The binder covers a pocket in 1-(5-phosphoribosyl)-5-[(5-phosphoribosylamino)methylideneamino] imidazole-4-carboxamide isomerase from Geobacter sp. Strands form the floor, mixing aliphatic side chains with aspartates, while glycine-rich loops and helices form a rim bearing aromatic and charged groups. All structures and binding outcomes described here are computed, not measured.

Target sequence: MIIIPAIDLKNGCCVRLEQGLMEKDTVFNDDPGAQAVEWQRQGGEILHIVDLDGAFAGEPKNRSAIEAIVKSVTIPTQLGGGIRDIATIEAYLSLGIGRVIIGTAAQRNPAFVKEACAKFPGKIVVGIDAKNGMVAVQGWAEVTGITATELARQFEGDGVSAIIYTDISRDGMMQGPNIQATKALAEAIKIPVIASGGLSSLQDIENLIAIESSGVTGVITGKAIYSGAINLAEAIALTKKQR

Starting minibinder, 66 residues: DEDERREFEELYRELRDSDDSDLFDDLLDALFFAFMSNGGDYALMVAVARQFLRRYEERRRRRRRR

This is the structural model for those sequences.
Amino acid sequence: MIIIPAIDLKNGCCVRLEQGLMEKDTVFNDDPGAQAVEWQRQGGEILHIVDLDGAFAGEPKNRSAIEAIVKSVTIPTQLGGGIRDIATIEAYLSLGIGRVIIGTAAQRNPAFVKEACAKFPGKIVVGIDAKNGMVAVQGWAEVTGITATELARQFEGDGVSAIIYTDISRDGMMQGPNIQATKALAEAIKIPVIASGGLSSLQDIENLIAIESSGVTGVITGKAIYSGAINLAEAIALTKKQR
Amino acid sequence: DEDERREFEELYRELRDSDDSDLFDDLLDALFFAFMSNGGDYALMVAVARQFLRRYEERRRRRRRR
């Protein structure tokens, strides 16, 4: 089980998104390169980067911060936010990002995913949002009649390298990963599944380790390690101990 | 919070029903990535949606000037 620490970028700084306060100064660290080094020092093997300004703009932002991260570490990086066309993928890869994450655009434009995989083999990851295994759209306000498994199989066929799966609780709010739904998805496809959404405790990590053999190979964590609710090095040590 | 849930639903519908479907798709993508590392709640959803409504109004003003 790989613990994947996150860095959320806004205005060139590492930010912690606080409840209801996104417009306030929530700067967690004004040195993204140093933050990346710290996650690597604690044992991070992959860095997850979100270009929040890029997601809002629909084009790359935070170029200097992204370059500082990539230059400062020796571990692979992955990045998402605002990826809707081939030019955007190329821009992020040219900054030294190892692979890109296509979000909800993948569902709305399947031809884009196929083209991206053909042009950038091995570099395309796709996210799927779901509620209890059913694809959820429109900001989790609506649940569709299509399963996450059906959608993931389409992306596997296109050459996608991994699926990041976010499943929300039955209340529509996240309280740890949905272990059963994540396992079911991983069993239905051959490419790696990365769990995300609401990791809150070492128990959640233990539950994910128990389904690693089903194809769940990683978990993304941000707020939990920013706030100190989970110590990143301790979480990584837990994955080594439970092998 | 019930008030935050109601506010999000109002903002969501306004953007969904707007004439700017690309911006609505960007909203959905921004929510996905913002929550991936942070978990989600209605306060965060409102904050993101408010930024996109601001962008919609700016883009609408530019189109009217042309």

The binder's second helix supplies most of the interface. Its Phe32 and Phe33 lie against the target around Gly103, its Asp29 hydrogen bonds to the backbone of target Gly82 and Thr104, and its Ser37 and Asn38 reach target Asp8. The first helix meets the target loop from Gln138 to Glu142, and the third covers target Leu17 and Phe56. Each trial edits the best design so far, called the baseline, and is compared with it.

Trial 1, D26A+D29S+L44V, reduces predicted binding. In the baseline, binder Asp26 pairs with target Arg84, binder Asp29 bonds to the target backbone, and binder Leu44 rests on target Leu17. The variant cannot be placed reliably, so its contacts are uncertain and no single edit can be blamed.

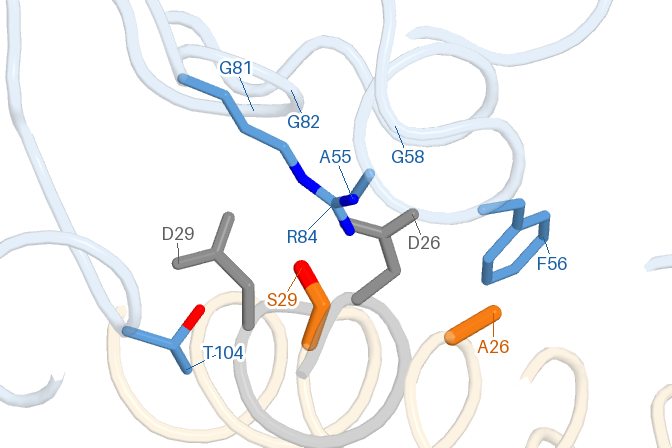
D29S and D26A near target Gly82, Arg84 and Thr104, with old side chains gray, new ones orange and target residues blue. These views use one predicted model apiece and draw its polar contacts as dashes; the text goes by what most predictions agree on, which may be fewer bonds.

Trial 2 makes F35R+N38Q, and predicted binding improves. On the second helix, Arg35 keeps the phenylalanine's contact with target Trp140 and adds a salt bridge to target Asp129. Binder Gln38, a methylene longer than asparagine, still bonds to target Asp8 and now reaches the backbone of target Val15 and Leu17. Either edit could account for the gain, and both enter the baseline.

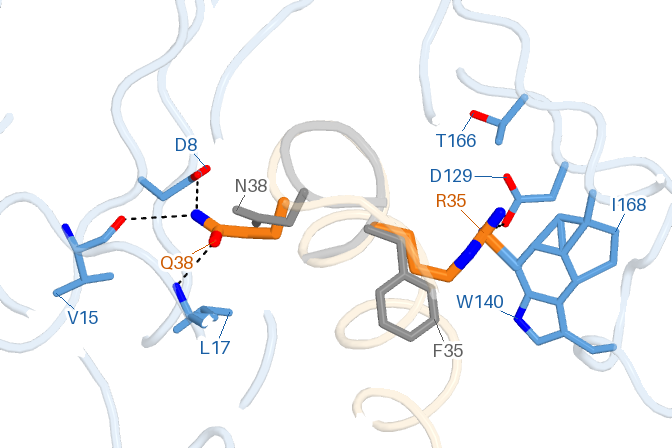
N38Q and F35R with target Asp8, Val15, Leu17, Asp129 and Trp140.

With L28F+D29L+Y42M in trial 3, predicted binding is greatly reduced. Binder residue 28 moves from target Thr104 and Gln138 to Val137, while binder residue 42 has no lasting contact in either form. Binder Leu29 touches target Gly103 and Ala105, but the aspartate's hydrogen bonds to target Thr104 disappear. Burying polar groups without a partner is a plausible cause, though the edits are not separated.

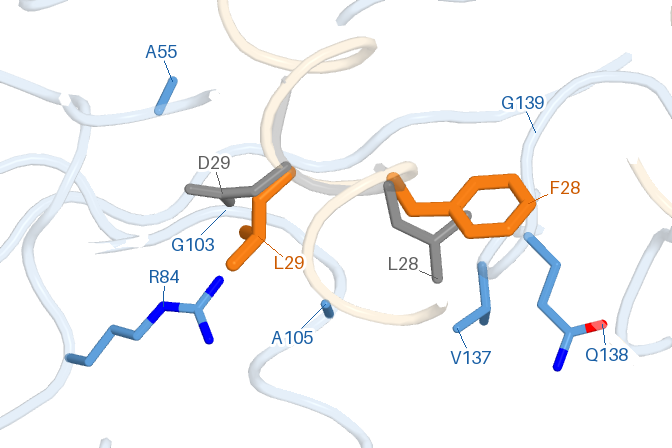
D29L and L28F with target Gly103, Ala105, Val137 and Gln138.

Trial 4, D26A+L28Q, leaves predicted binding unchanged. Binder Ala26 trades the salt bridge with target Arg84 for contact with target Phe56, and binder Gln28 only grazes target Thr104 and Gln138, where leucine packs. Neither original contact appears essential. The baseline stays, as it does after any tie.

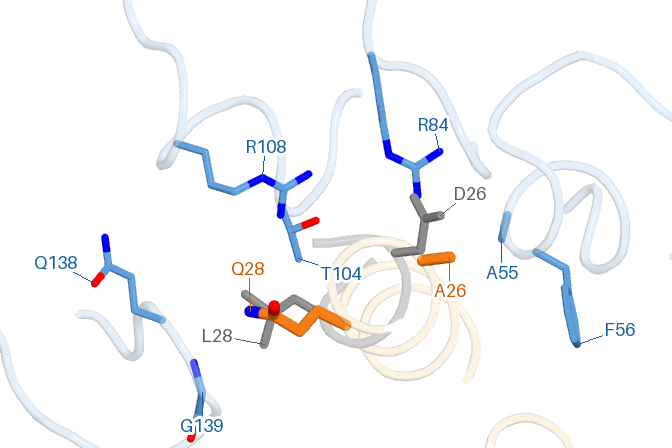
L28Q and D26A with target Phe56, Arg84, Thr104 and Gln138.

In trial 5, S37Q+F52Y, predicted binding holds level. Binder Gln37 keeps a hydrogen bond to target Asp8 and touches target Ala6, but loses the serine's backbone bonds to target Gly222 and Lys223. Binder Tyr52 gives up packing against target Phe56 and bonds to the backbone of target Leu52. The binder also shifts as a whole, which blurs the effect of each side chain.

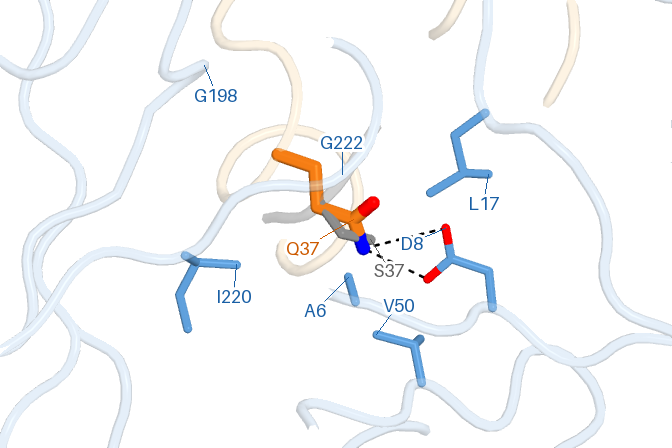
S37Q with target Ala6, Asp8 and Gly222.

Trial 6 is D25E, and predicted binding is unchanged. The longer acid on the second helix still lies against target Arg108, but its salt bridge moves from that residue to target Arg84. One ion pair on the rim seems about as useful as the other.

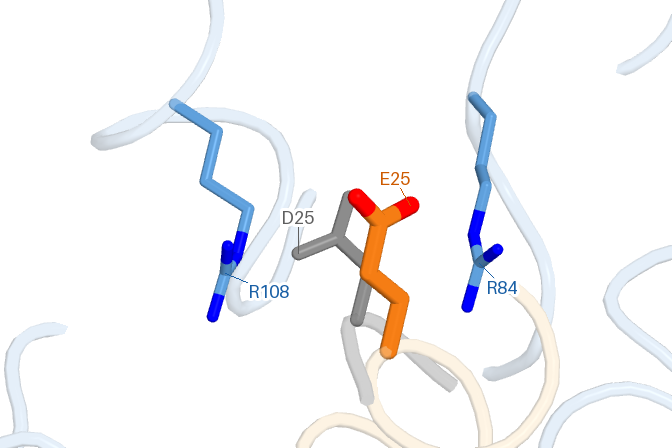
D25E with target Arg84 and Arg108.

F8N, in trial 7, reduces predicted binding. Phe8 on the binder's first helix only brushes target Trp140, and asparagine makes no persistent contact, so the interface explains little. The small polar side chain may weaken the binder's own packing or helix.

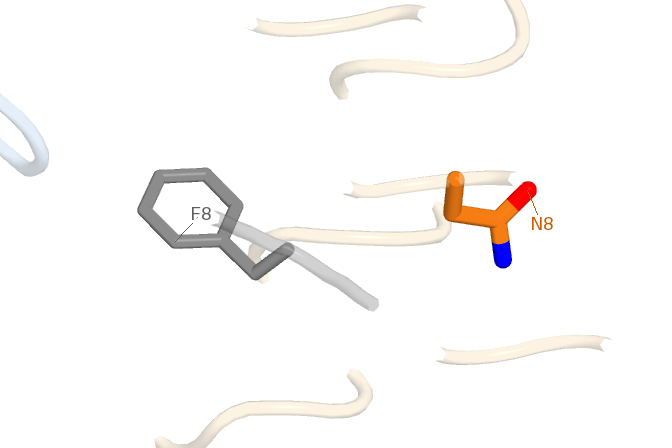
F8N, with the old binder laid onto the new pose and no target residue near enough to draw.

Trial 8 combines D29F+S37H+L44M and sharply reduces predicted binding. It puts rings in place of binder Asp29 and Ser37, which hydrogen bond to target Thr104 and Asp8 respectively, and replaces a leucine that touches target Leu21. Crowding of the polar sites is possible, but without a dependable placement of the variant this remains a guess.

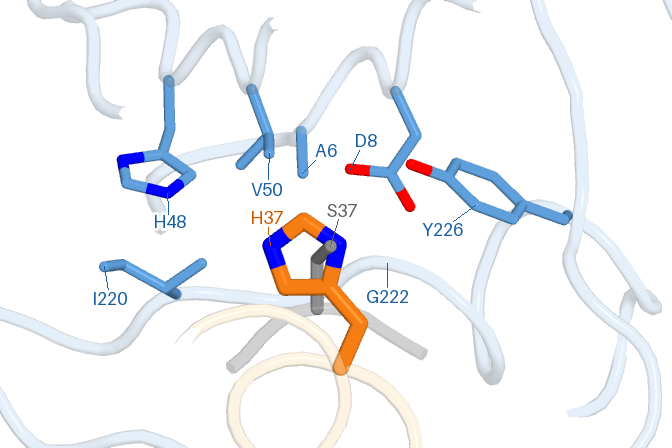
S37H with target Asp8, His48, Ile220 and Gly222.

After D26R+M45W in trial 9, predicted binding is unchanged. Binder Arg26 bonds to the backbone of target Phe56 and Ala57, but puts a positive charge beside target Arg84 in place of a salt bridge. Binder Trp45 keeps the methionine's contact with target Trp140 and adds target Gly172. The new contacts and the repulsion may cancel.

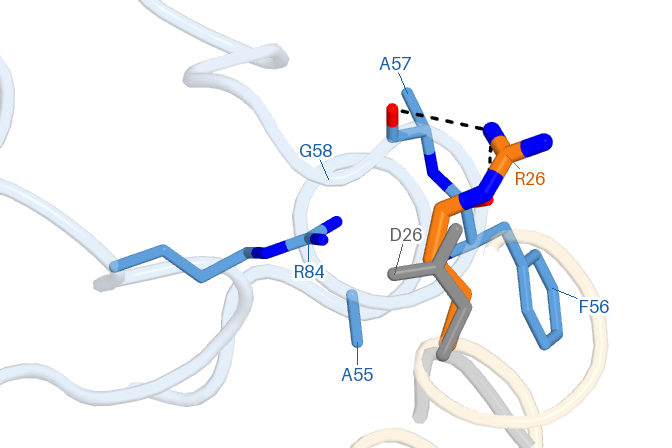
D26R with target Phe56, Ala57, Gly58 and Arg84.

Trial 10, R35Y, makes no appreciable difference to predicted binding. Tyrosine loses the salt bridge to target Asp129 but stays on target Trp140 and extends to target Thr166 and Ile168. Broader packing apparently can stand in for the charge pair, and the baseline keeps Arg35.

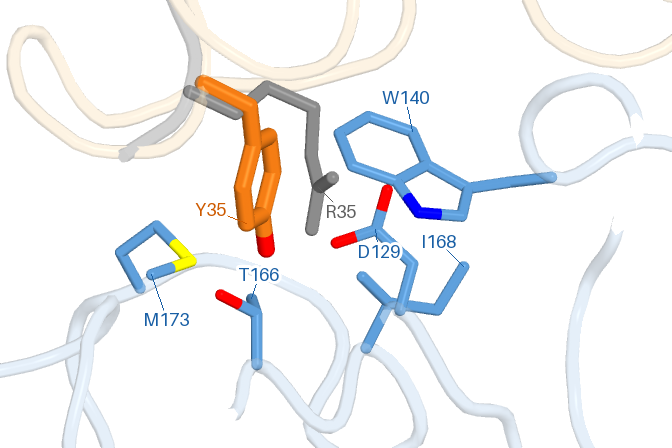
R35Y with target Asp129, Trp140, Thr166 and Ile168.

Trial 11 makes D26N and improves predicted binding. The salt bridge to target Arg84 becomes a hydrogen bond, and the binder residue now also bonds to the backbone of target Phe56 and Ala57. An amide both donates and accepts hydrogen bonds, so it may gain the backbone contacts seen with arginine while avoiding the repulsion. Asn26 joins the baseline.

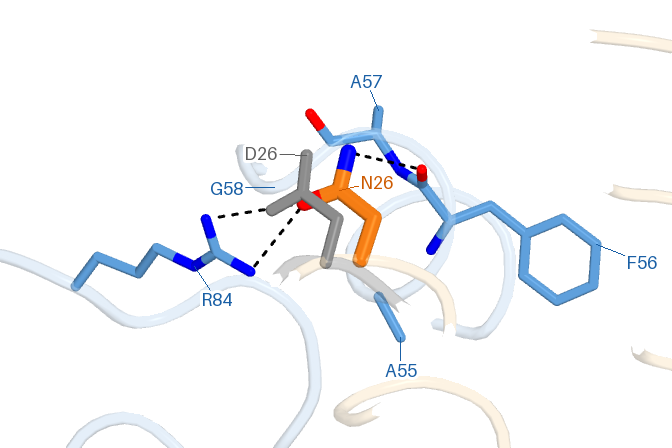
D26N with target Phe56, Ala57 and Arg84.

With E9F+L44V in trial 12, predicted binding stays the same. Binder position 9, on the first helix, has no stable target contact as either residue. Binder Val44 reaches target Leu17 as leucine does, so the shorter side chain seems sufficient.

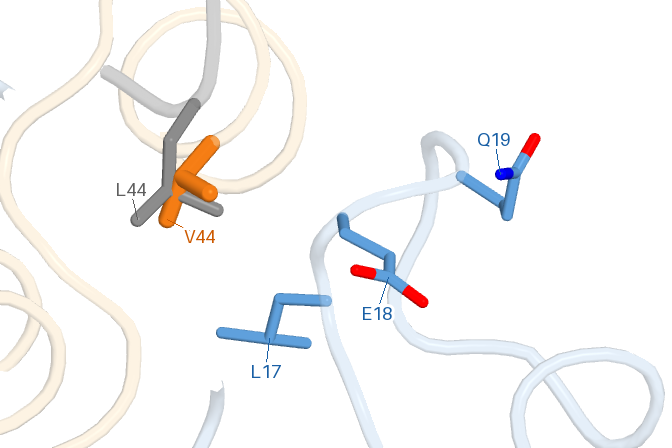
L44V with target Leu17, Glu18 and Gln19.

Trial 13, D29H, reduces predicted binding. Histidine keeps a bond to the backbone of target Gly82 and packs against target Ala55 and Gly81, but loses the hydrogen bonds to target Thr104. This edit isolates binder position 29 and suggests that the site prefers a carboxylate, which can accept bonds from both target segments. That reading also fits the combinations containing serine, leucine or phenylalanine here.

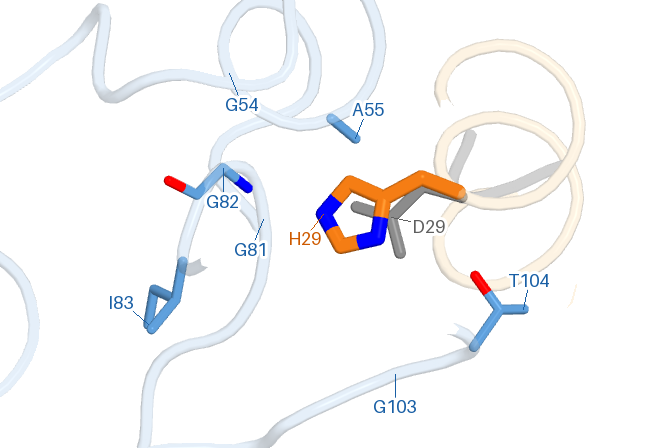
D29H with target Ala55, Gly81, Gly82 and Thr104.

In trial 14, Y12F+F32S leaves predicted binding unchanged. Lacking the hydroxyl, binder Phe12 still rests on target Gln138 but no longer hydrogen bonds to it. Binder Ser32 exchanges broad ring packing, including target Gly103 and Gly127, for a hydrogen bond to target Asp129. That bond may compensate, though the contacts do not fully explain why so much can be given up.

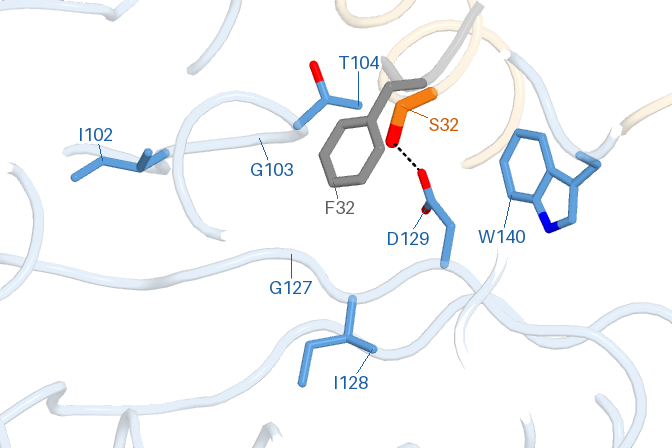
F32S with target Gly103, Thr104, Gly127 and Asp129.

Trial 15 is A43S, with no change in predicted binding. On the binder's third helix, alanine sits against target Gln19, whereas serine only skims it. The hydroxyl finds no hydrogen bond to the target, and this contact probably matters little.

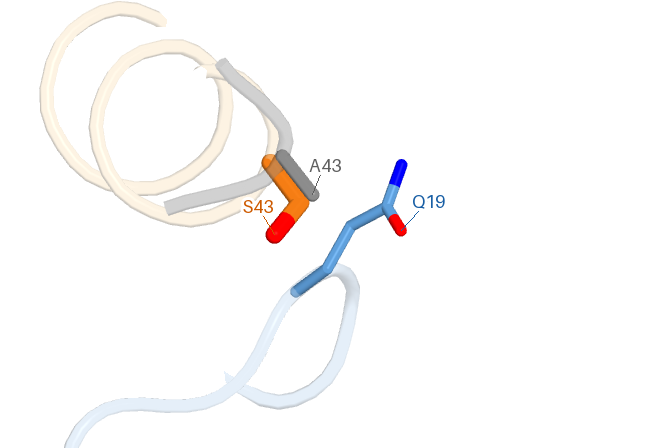
A43S beside target Gln19.

A34V, in trial 16, improves predicted binding. Alanine on the second helix scarcely reaches target Leu17, while valine packs against it. The added methyl groups likely fill a small hydrophobic gap, and Val34 is carried forward.

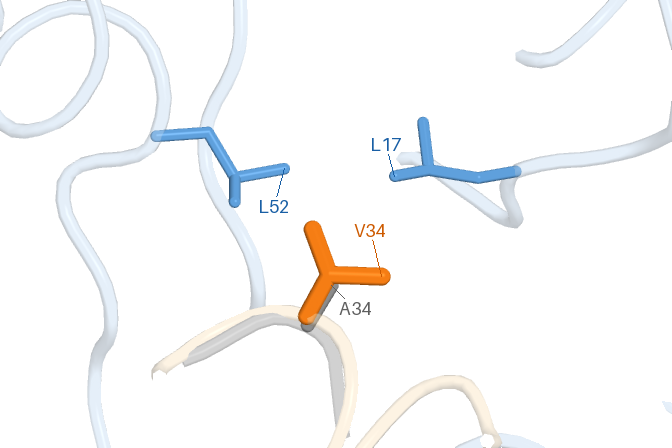
A34V with target Leu17 and Leu52.

Trial 17 combines E4I+D29E+Q51E, and predicted binding is improved. Binder Glu29 keeps the carboxylate and its bonds to the backbone of target Gly82 and Thr104, adding a bond to the threonine side chain and packing against target Ala55 and Gly82. Binder residue 4 has no lasting target contact before or after, and binder Glu51 keeps target Phe56 while losing target Met22. The longer acid is a plausible contributor, but the gain belongs to the set, and all three edits are kept.

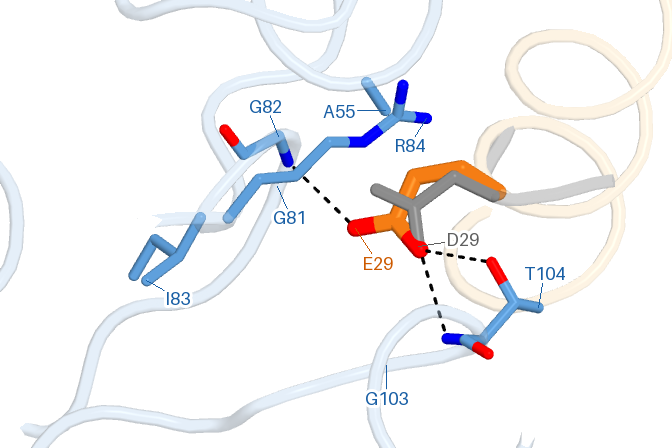
D29E with target Ala55, Gly82 and Thr104.

The best design overall carries E4I+D26N+D29E+A34V+F35R+N38Q+Q51E. Its predicted binding is greatly improved over the start, and its interface is modelled with confidence.

Final sequence: DEDIRREFEELYRELRDSDDSDLFDNLLEALFFVRMSQGGDYALMVAVAREFLRRYEERRRRRRRR

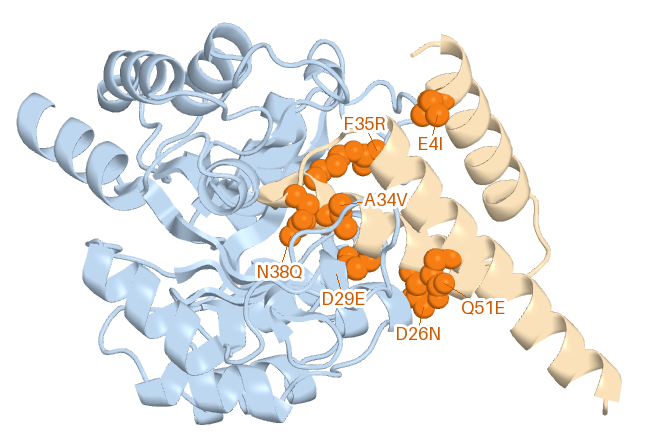
The whole final complex, with the target pale blue, the binder pale orange and side chains that differ from the start as orange spheres.

The predictions favor a binder whose second helix satisfies the target's exposed backbone as well as its side chains. The clearest preferences are an acid at binder position 29, linking target Gly82 and Thr104, a neutral amide at binder 26, between target Arg84 and the Phe56 backbone, and a small branched hydrophobe at binder 34, against target Leu17. Binder Arg35 and Gln38 are favored as a pair, facing target Asp129 and Asp8, although tyrosine serves about equally at 35. Binder Phe33 on the pocket floor and the third helix's cover of target Phe56 appear in both the starting and final models, but Phe33 is never varied.

Binder positions 9, 12, 25, 28, 32, 37, 43, 44, 45 and 52 each accept a substitution without predicted gain, mostly in paired edits. The predictions argue against removing the acid at binder 29 or replacing binder Phe8 with a small polar residue, and they call for caution over placing bulky rings at binder 29 and 37 together.